Biochemist: The target is glutaredoxin, a small redox protein, or possibly one domain of it.

Its sequence is: MKATHVKGKDRGHIFLFALSTCGWCRKTKRLLQNLGVAYEYIDVDLLKGKEKTEAEKEMRRWSPRTSFPTLVINDEKSVVGFDEARIREAIGI

The starting minibinder is: NPVSDEEEDELHELFDAVKRGDFRKAERLAERLIRVRRRMSREDAERFLVNFFVSQGFPEEDKRVKALAKAVLDEDERRVVRLLKRAFQ

Computed backbone of the complex, before any changes:
């Protein structure tokens, strides 16, 4: 999957499934930037064909209803939706 | 982006209001979604509305997403709430 990398402090592998016009996705991106942590994201609605299908398949492992945003930390836990306290806890801040 | 963080949070309460049966609040939030959509071009509004409903787990190709978006474009807040009620049963 082609992901956008955002520079910051290395706090683990942080990956965000997003939609380009989703407000909670923007809030999550802003929170991660304000925390100064490195992360990657994809805007799933901007993907096409096989890439989109593969992203949705991977996303269902963490968010069976494919709700946005879905944040995945260290390939082992996830936060679905926007919840600052849960995001901070998952990252360890 | 024509939608503030506070407006986006309020709009997402629409889904919770419908789920818990607070339909007066749901209708007022649907009306606000209609007001937000008026601030966009037609193309931007359609994409915004699709993504707004998809973010809650509706498949993009789901006929309910089109029906919900149409209800907002038709400025029919009661229909938005009715469609969501059926979708969450």
């Amino acid at each position: 999957m082609k992901a956008t990398h955002v520079k910051g402090k290395d706090r683990g592998h942080i990956f965000l499934f997003a939609l380009s016009t989703c407000g909670w996705c923007r809030k999550t991106k802003r929170l991660l930037q304000n925390l100064g942590v490195a992360y990657e994201y994809i805007d799933v609605d901007l993907l096409k064909g096989k890439e989109k299908t593969e992203a949705e398949k991977e996303m269902r492992r963490w968010s069976p209803r494919t709700s946005f945003p879905t944040l995945v930390i260290n390939d082992e836990k996830s936060v679905v939706g926007f919840d600052e306290a849960r995001i901070r806890e998952a990252i360890g801040i | 982006n024509p939608v503030s963080d506070e407006e986006e949070d309020e709009l997402h309460e629409l889904f919770d209001a419908v789920k818990r049966g607070d339909f007066r609040k749901a209708e007022r939030l649907a009306e606000r979604l209609i007001r937000v959509r008026r601030r966009m071009s037609r193309e931007d509004a359609e994409r915004f509305l699709v993504n707004f409903f998809v973010s809650q787990g509706f498949p993009e190709e789901d006929k309910r997403v089109k029906a919900l978006a149409k209800a907002v474009l038709d400025e029919d807040e009661r229909r938005v709430v009715r469609l969501l009620k059926r979708a969450f049963q």

What is the site like?

Structural biologist: It combines the target's Thr21 to Trp24 stretch, nonpolar Leu19 and Phe68, and positive Lys27, Arg30 and Lys52. The binder meets it mainly with helices 1 and 3. Every structure and effect on binding here is a computed prediction, not a measurement.

Biochemist: The first step is E8Y, in helix 1, where binder Glu8 rests against target Gly23. Does it help or harm binding?

Structural biologist: It is predicted to help, and becomes the baseline. Tyr8 covers target Cys22, Gly23 and Trp24, probably because a flat ring fits well over glycine. Binder Val3 gains a backbone hydrogen bond to target Arg26, and binder Lys19 no longer sits near the like-charged target Arg65.

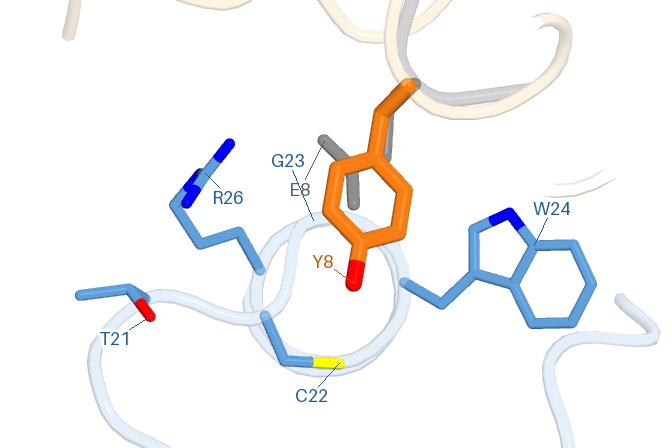
E8Y beside target Cys22, Gly23 and Trp24, with the old side chain gray, the new orange and target residues blue. Each close-up shows one of several predicted models, with close polar atoms joined by dashes; the description keeps to bonds found in a majority of the models.

Biochemist: Rate D5Y/D9K/V54L. Binder Asp5 and Asp9 form salt bridges with target Arg30 and Lys27 respectively, while Val54, in helix 3, touches target Leu19 and Phe68.

Structural biologist: Most likely very harmful, with no reliable complex predicted. Removing two acids and adding lysine beside a positive patch could explain it.

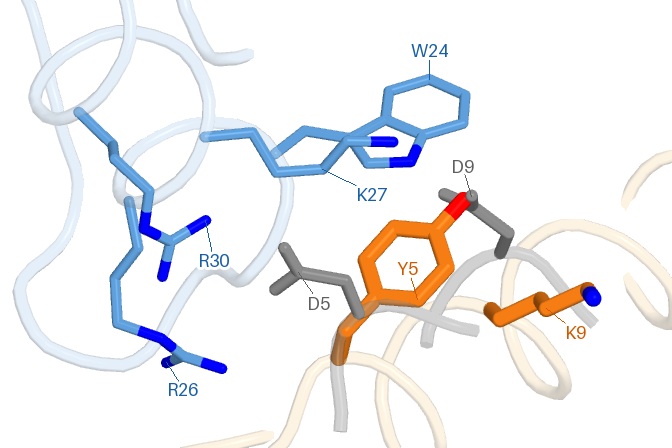
D5Y/D9K overlaid on the baseline pose, near target Lys27 and Arg30.

Biochemist: Characterise D5E/D9F/S55T, which changes the same aspartates plus binder Ser55, whose backbone hydrogen-bonds to that of target Phe68.

Structural biologist: Unfavourable: predicted binding suffers badly, and the binder's placement is uncertain. Phenylalanine cannot replace a salt bridge, though any of the three mutations could contribute.

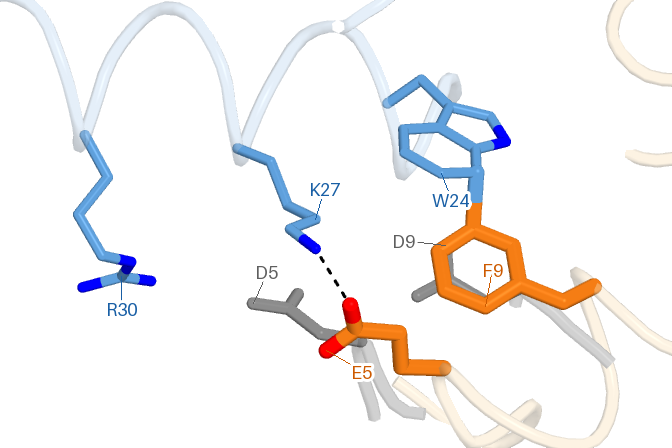
D5E/D9F with target Trp24, Lys27 and Arg30.

Biochemist: Binder Phe52, in helix 3, has no consistent target contact. How does affinity change with F52I?

Structural biologist: Predicted affinity falls sharply. The contacts don't explain this; perhaps the ring supports the binder's own packing.

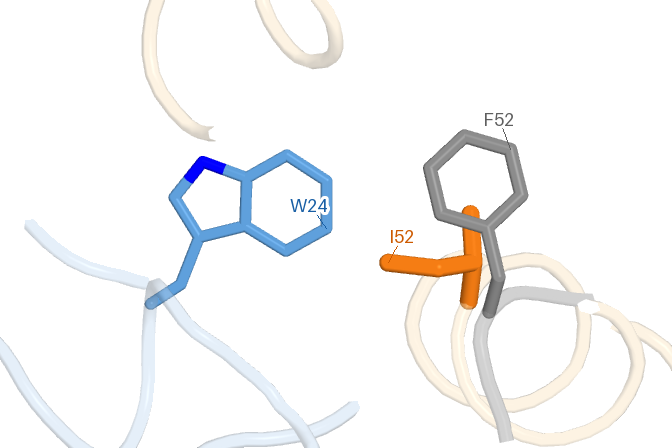
F52I near target Trp24.

Biochemist: Y8M/Q56D/E60R replaces the binder's Tyr8, its Gln56, which has a backbone hydrogen bond to target Arg65, and its loop residue Glu60, which pairs with target Lys52. Is binding tighter?

Structural biologist: No, far weaker in the prediction. Arg60 may repel the target's lysine, but the ring is lost too, so blame is hard to assign.

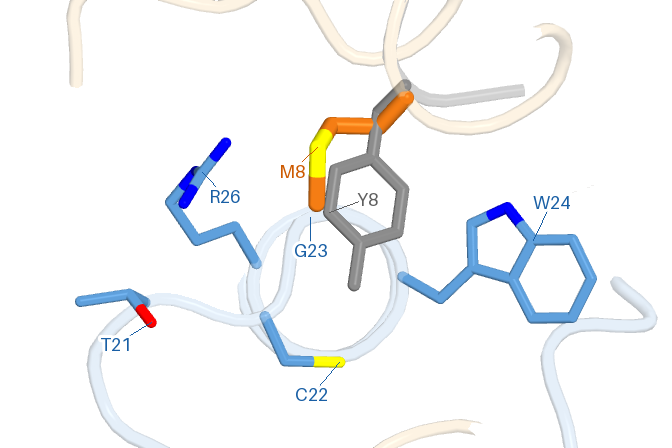
Y8M overlaid on the baseline pose, near target Gly23 and Trp24.

Biochemist: In helix 3, binder Phe48 grazes target Thr21, while Asn51 touches target Leu19 and hydrogen-bonds to Thr21 and Asp45. Does F48W/N51D/E60Q hold on any differently?

Structural biologist: Yes, it is expected to lose much of its hold. Plausibly Asp51 repels target Asp45, while neutral Gln60 forfeits the salt bridge.

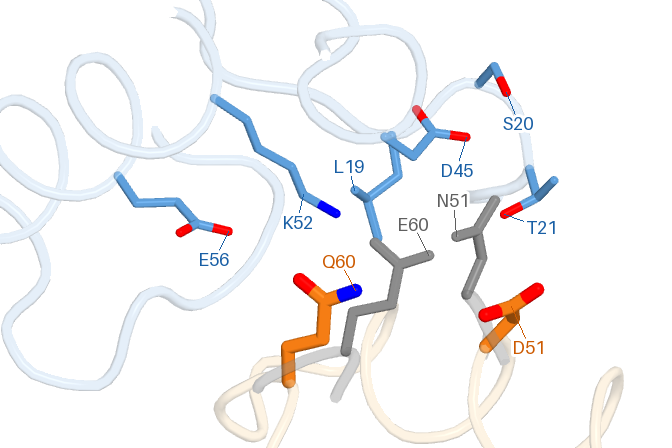
N51D/E60Q with target Thr21, Asp45 and Lys52.

Biochemist: Does D5S/Y8M/R47I help or harm? Besides the acid and ring, it replaces binder Arg47, in helix 3, which only brushes target Thr21 in the baseline.

Structural biologist: It harms predicted binding severely. Losing charge pairing and aromatic packing together is a likely cause.

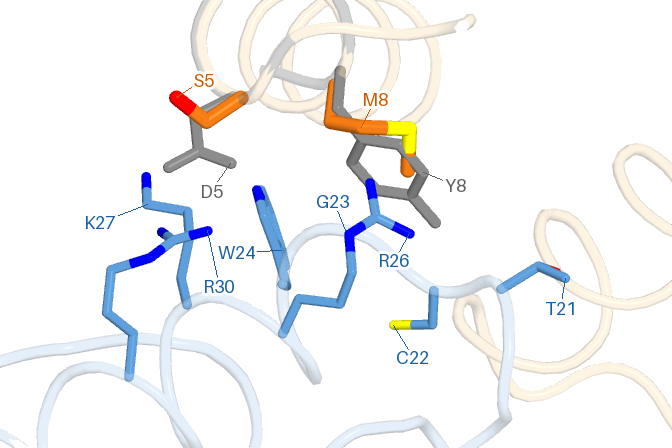
D5S/Y8M overlaid on the baseline pose, near target Gly23, Trp24 and Arg30.

Biochemist: Rate Y8R alone, replacing the ring that lies on target Cys22, Gly23 and Trp24.

Structural biologist: Very harmful, by the prediction. Arginine probably fits this patch poorly, and brings positive charge toward an already positive target helix.

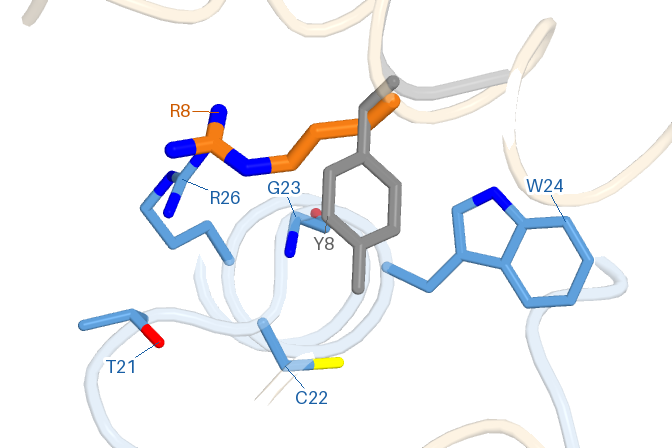
Y8R overlaid on the baseline pose, near target Trp24 and Arg26.

Biochemist: Characterise D5W. Binder Asp5 leans on target Lys27 as well as pairing with target Arg30.

Structural biologist: Strongly unfavourable for modelled binding. Either the added bulk or the missing charge could be responsible.

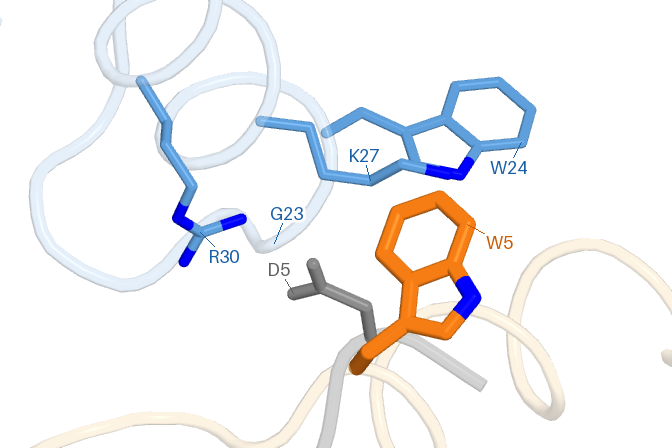
D5W overlaid on the baseline pose, near target Lys27 and Arg30.

Biochemist: And how does affinity respond when D5A trims that same salt-bridging side chain?

Structural biologist: Predicted affinity drops steeply. Since small and large replacements both fail, the lost carboxylate is the likelier explanation.

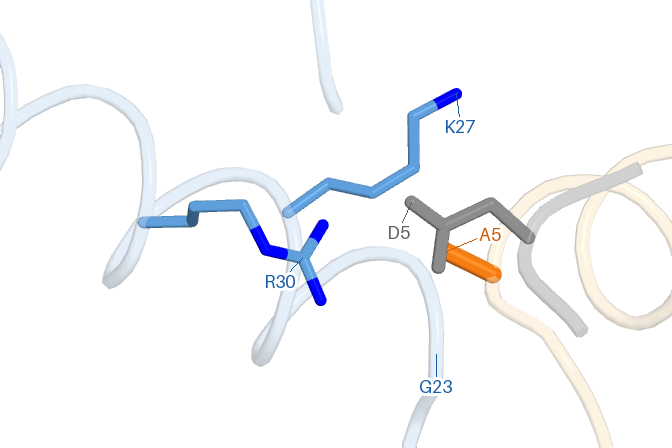
D5A overlaid on the baseline pose, near target Lys27 and Arg30.

Biochemist: R47Q alters the binder arginine that skims target Thr21. Does it bind more tightly than the baseline?

Structural biologist: No, much less tightly, as computed. So faint a contact doesn't account for that loss.

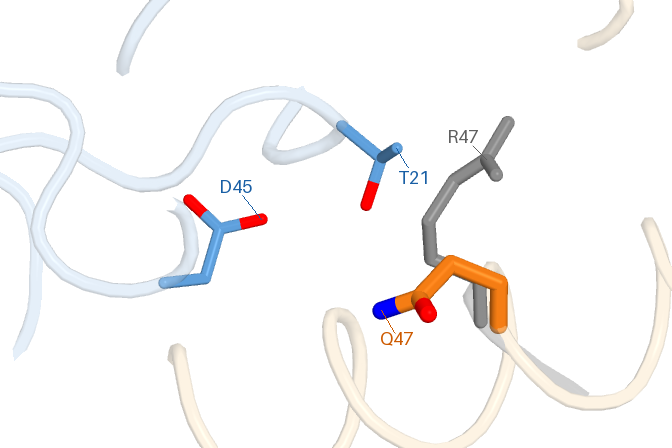
R47Q overlaid on the baseline pose, near target Thr21 and Asp45.

Biochemist: Its neighbour Phe48 also hardly reaches target Thr21. Does F48Q change the binder's hold?

Structural biologist: Yes, the predicted hold weakens greatly. Again the interface offers little explanation, though a polar residue might unsettle the binder's fold.

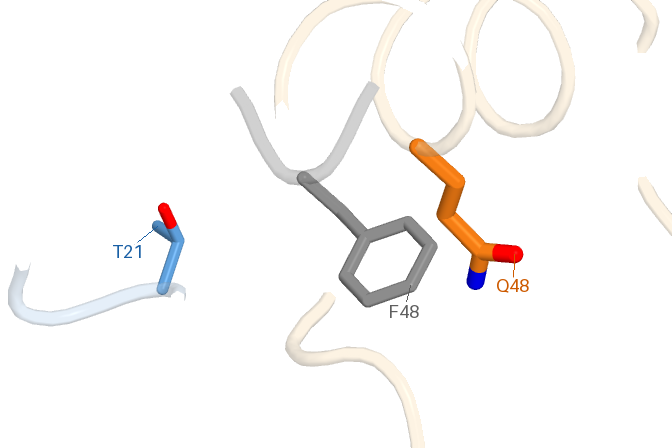
F48Q beside target Thr21.

Biochemist: Y8L/N51R/S55Y changes binder residues touching target Gly23, Thr21 and Phe68, respectively. Plainly, help or harm?

Structural biologist: Substantial harm is predicted, with no dependable binding arrangement. Arginine and tyrosine may crowd the face of helix 3, while leucine lacks the ring.

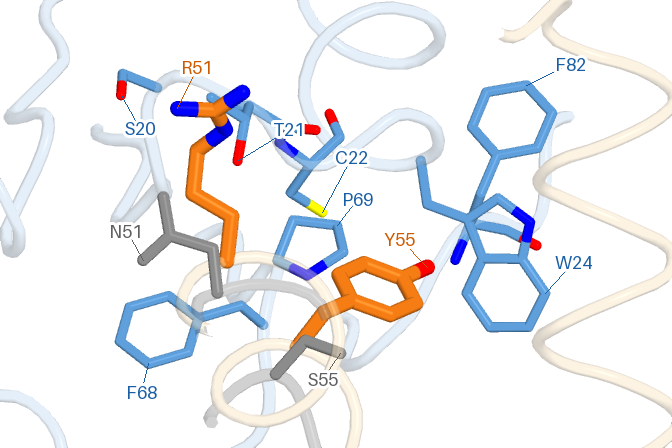
N51R/S55Y overlaid on the baseline pose, near target Thr21, Trp24 and Phe68.

Biochemist: Rate Y8M by itself, at the contact with target Cys22, Gly23 and Trp24.

Structural biologist: Most likely very harmful to predicted binding. Being hydrophobic seems insufficient here; tyrosine's shape, its hydroxyl or both may matter.

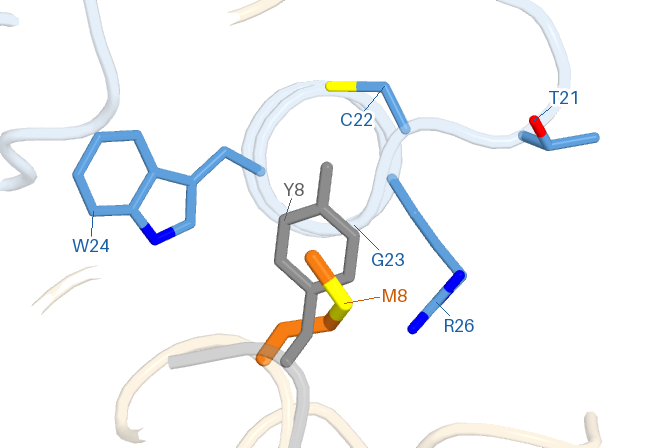
Y8M with target Cys22, Gly23 and Trp24.

Biochemist: Characterise N51T/F52I/V54I. Binder Asn51 bonds to target Thr21 and Asp45, Phe52 lacks a steady partner, and Val54 meets target Leu19 and Phe68.

Structural biologist: Favourable: predicted binding improves greatly, making this the baseline. Thr51 keeps the hydrogen bond to target Thr21 and packs against it and Cys22, giving up Leu19 and Asp45. Ile52 reaches target Trp24, and Ile54 retains only target Phe68.

Binder Phe15 and Ser55 also close around target Trp24, and Tyr8 gains a backbone hydrogen bond to it. The binder loses Asp9's bond to that tryptophan, Val3's to target Arg26 and Tyr8's contact with target Cys22. Better enclosure of the tryptophan probably outweighs those losses. No single mutation earns the credit, and since F52I alone does badly, its effect appears to depend on its neighbours.

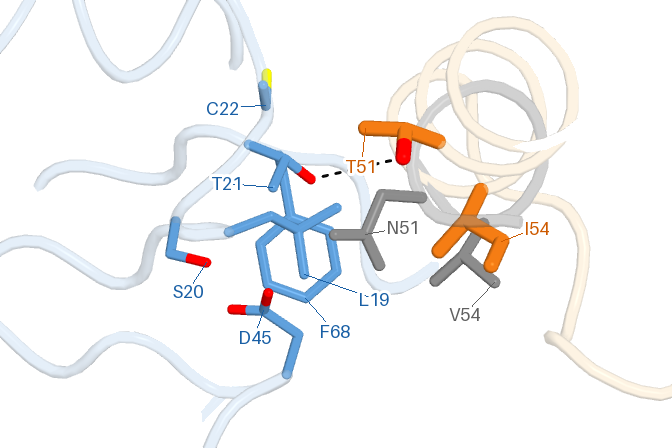
N51T/V54I with target Leu19, Thr21, Cys22 and Phe68.

Biochemist: In this baseline, binder Gln56 lies against target Trp24. What does Q56E do to affinity?

Structural biologist: Predicted affinity falls a long way. The shape is nearly unchanged, which suggests a cost for partly burying a charge beside the ring.

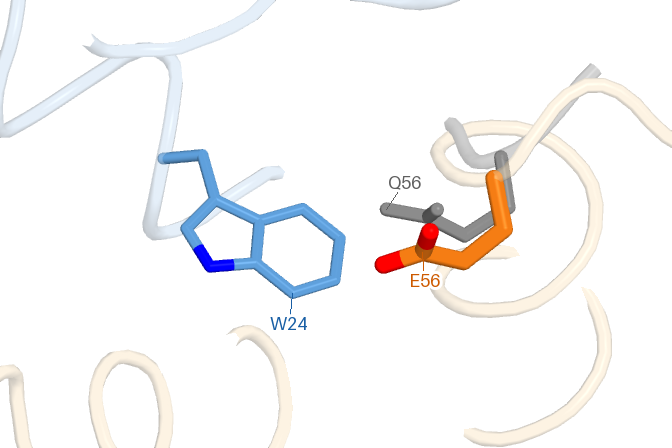
Q56E beside target Trp24.

Biochemist: Does I52K/S55L/G57D bind more tightly? Binder Ile52 and Ser55 touch target Trp24, and Gly57, in a loop, lightly contacts target Arg65, Thr66 and Ser67.

Structural biologist: No, modelled binding is far weaker. Charge and bulk may disrupt the packing around the tryptophan, or the loop may need glycine's flexibility.

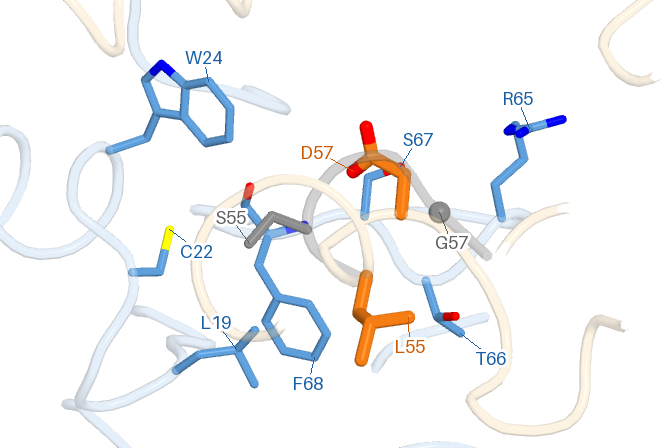
S55L/G57D overlaid on the baseline pose, near target Trp24, Arg65 and Phe68.

Biochemist: D5Q/Y8F/G57A changes that glycine, the acid paired with target Arg30 and the tyrosine bonded to target Trp24. Is the hold any different?

Structural biologist: Yes, it is predicted to be much poorer. The charge, hydroxyl and loop flexibility all go at once, so their effects can't be separated.

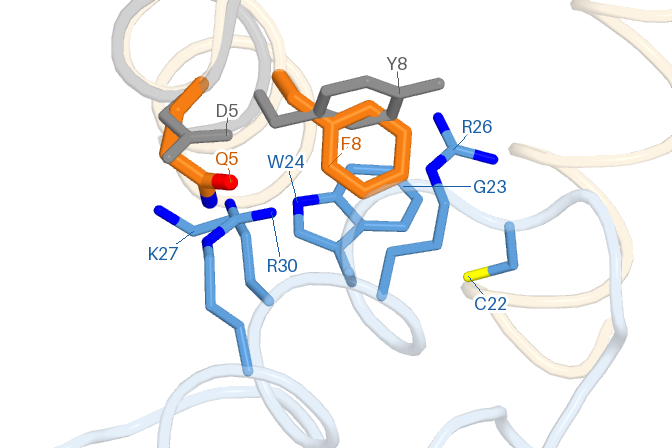
D5Q/Y8F overlaid on the baseline pose, near target Gly23, Trp24 and Arg30.

Biochemist: Which design comes out best overall?

Structural biologist: The one carrying E8Y/N51T/F52I/V54I. It is predicted to bind far better than the start, with a confidently modelled interface.

Its sequence is: NPVSDEEYDELHELFDAVKRGDFRKAERLAERLIRVRRRMSREDAERFLVTIFISQGFPEEDKRVKALAKAVLDEDERRVVRLLKRAFQ

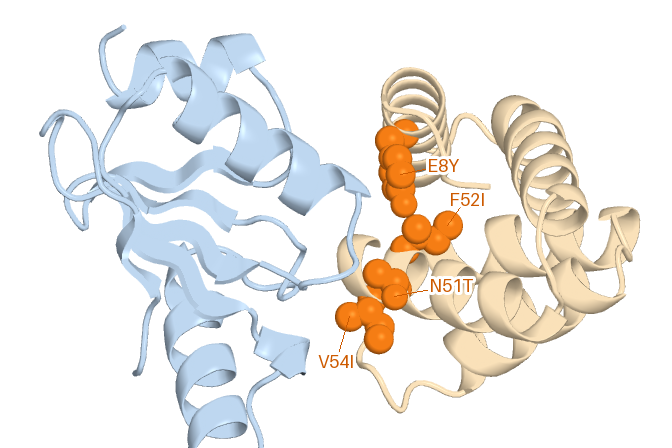
The final complex, with the target pale blue, the binder pale orange and side chains that differ from the start as orange spheres.

Biochemist: So what does this target want from a binder?

Structural biologist: The predictions favour surrounding target Trp24, here with binder Tyr8, His12, Phe15, Ile52, Ser55 and a neutral Gln56. On helix 3 they favour Thr51, Ile52 and Ile54 as a set, offering a hydrogen bond to target Thr21 and branched nonpolar surfaces for target Trp24 and Phe68. Binder Ser55 adds a backbone bond to that phenylalanine. Acids at binder positions 5, 9 and 60 complement target Arg30, Lys27 and Lys52, with the clearest evidence for Asp5.

They argue against removing those acids, replacing Tyr8 with a flexible chain, or putting a negative charge at position 56. They also favour keeping binder Arg47 and Phe48, and less certainly Gly57, since a residue that scarcely meets the target can still be costly to change.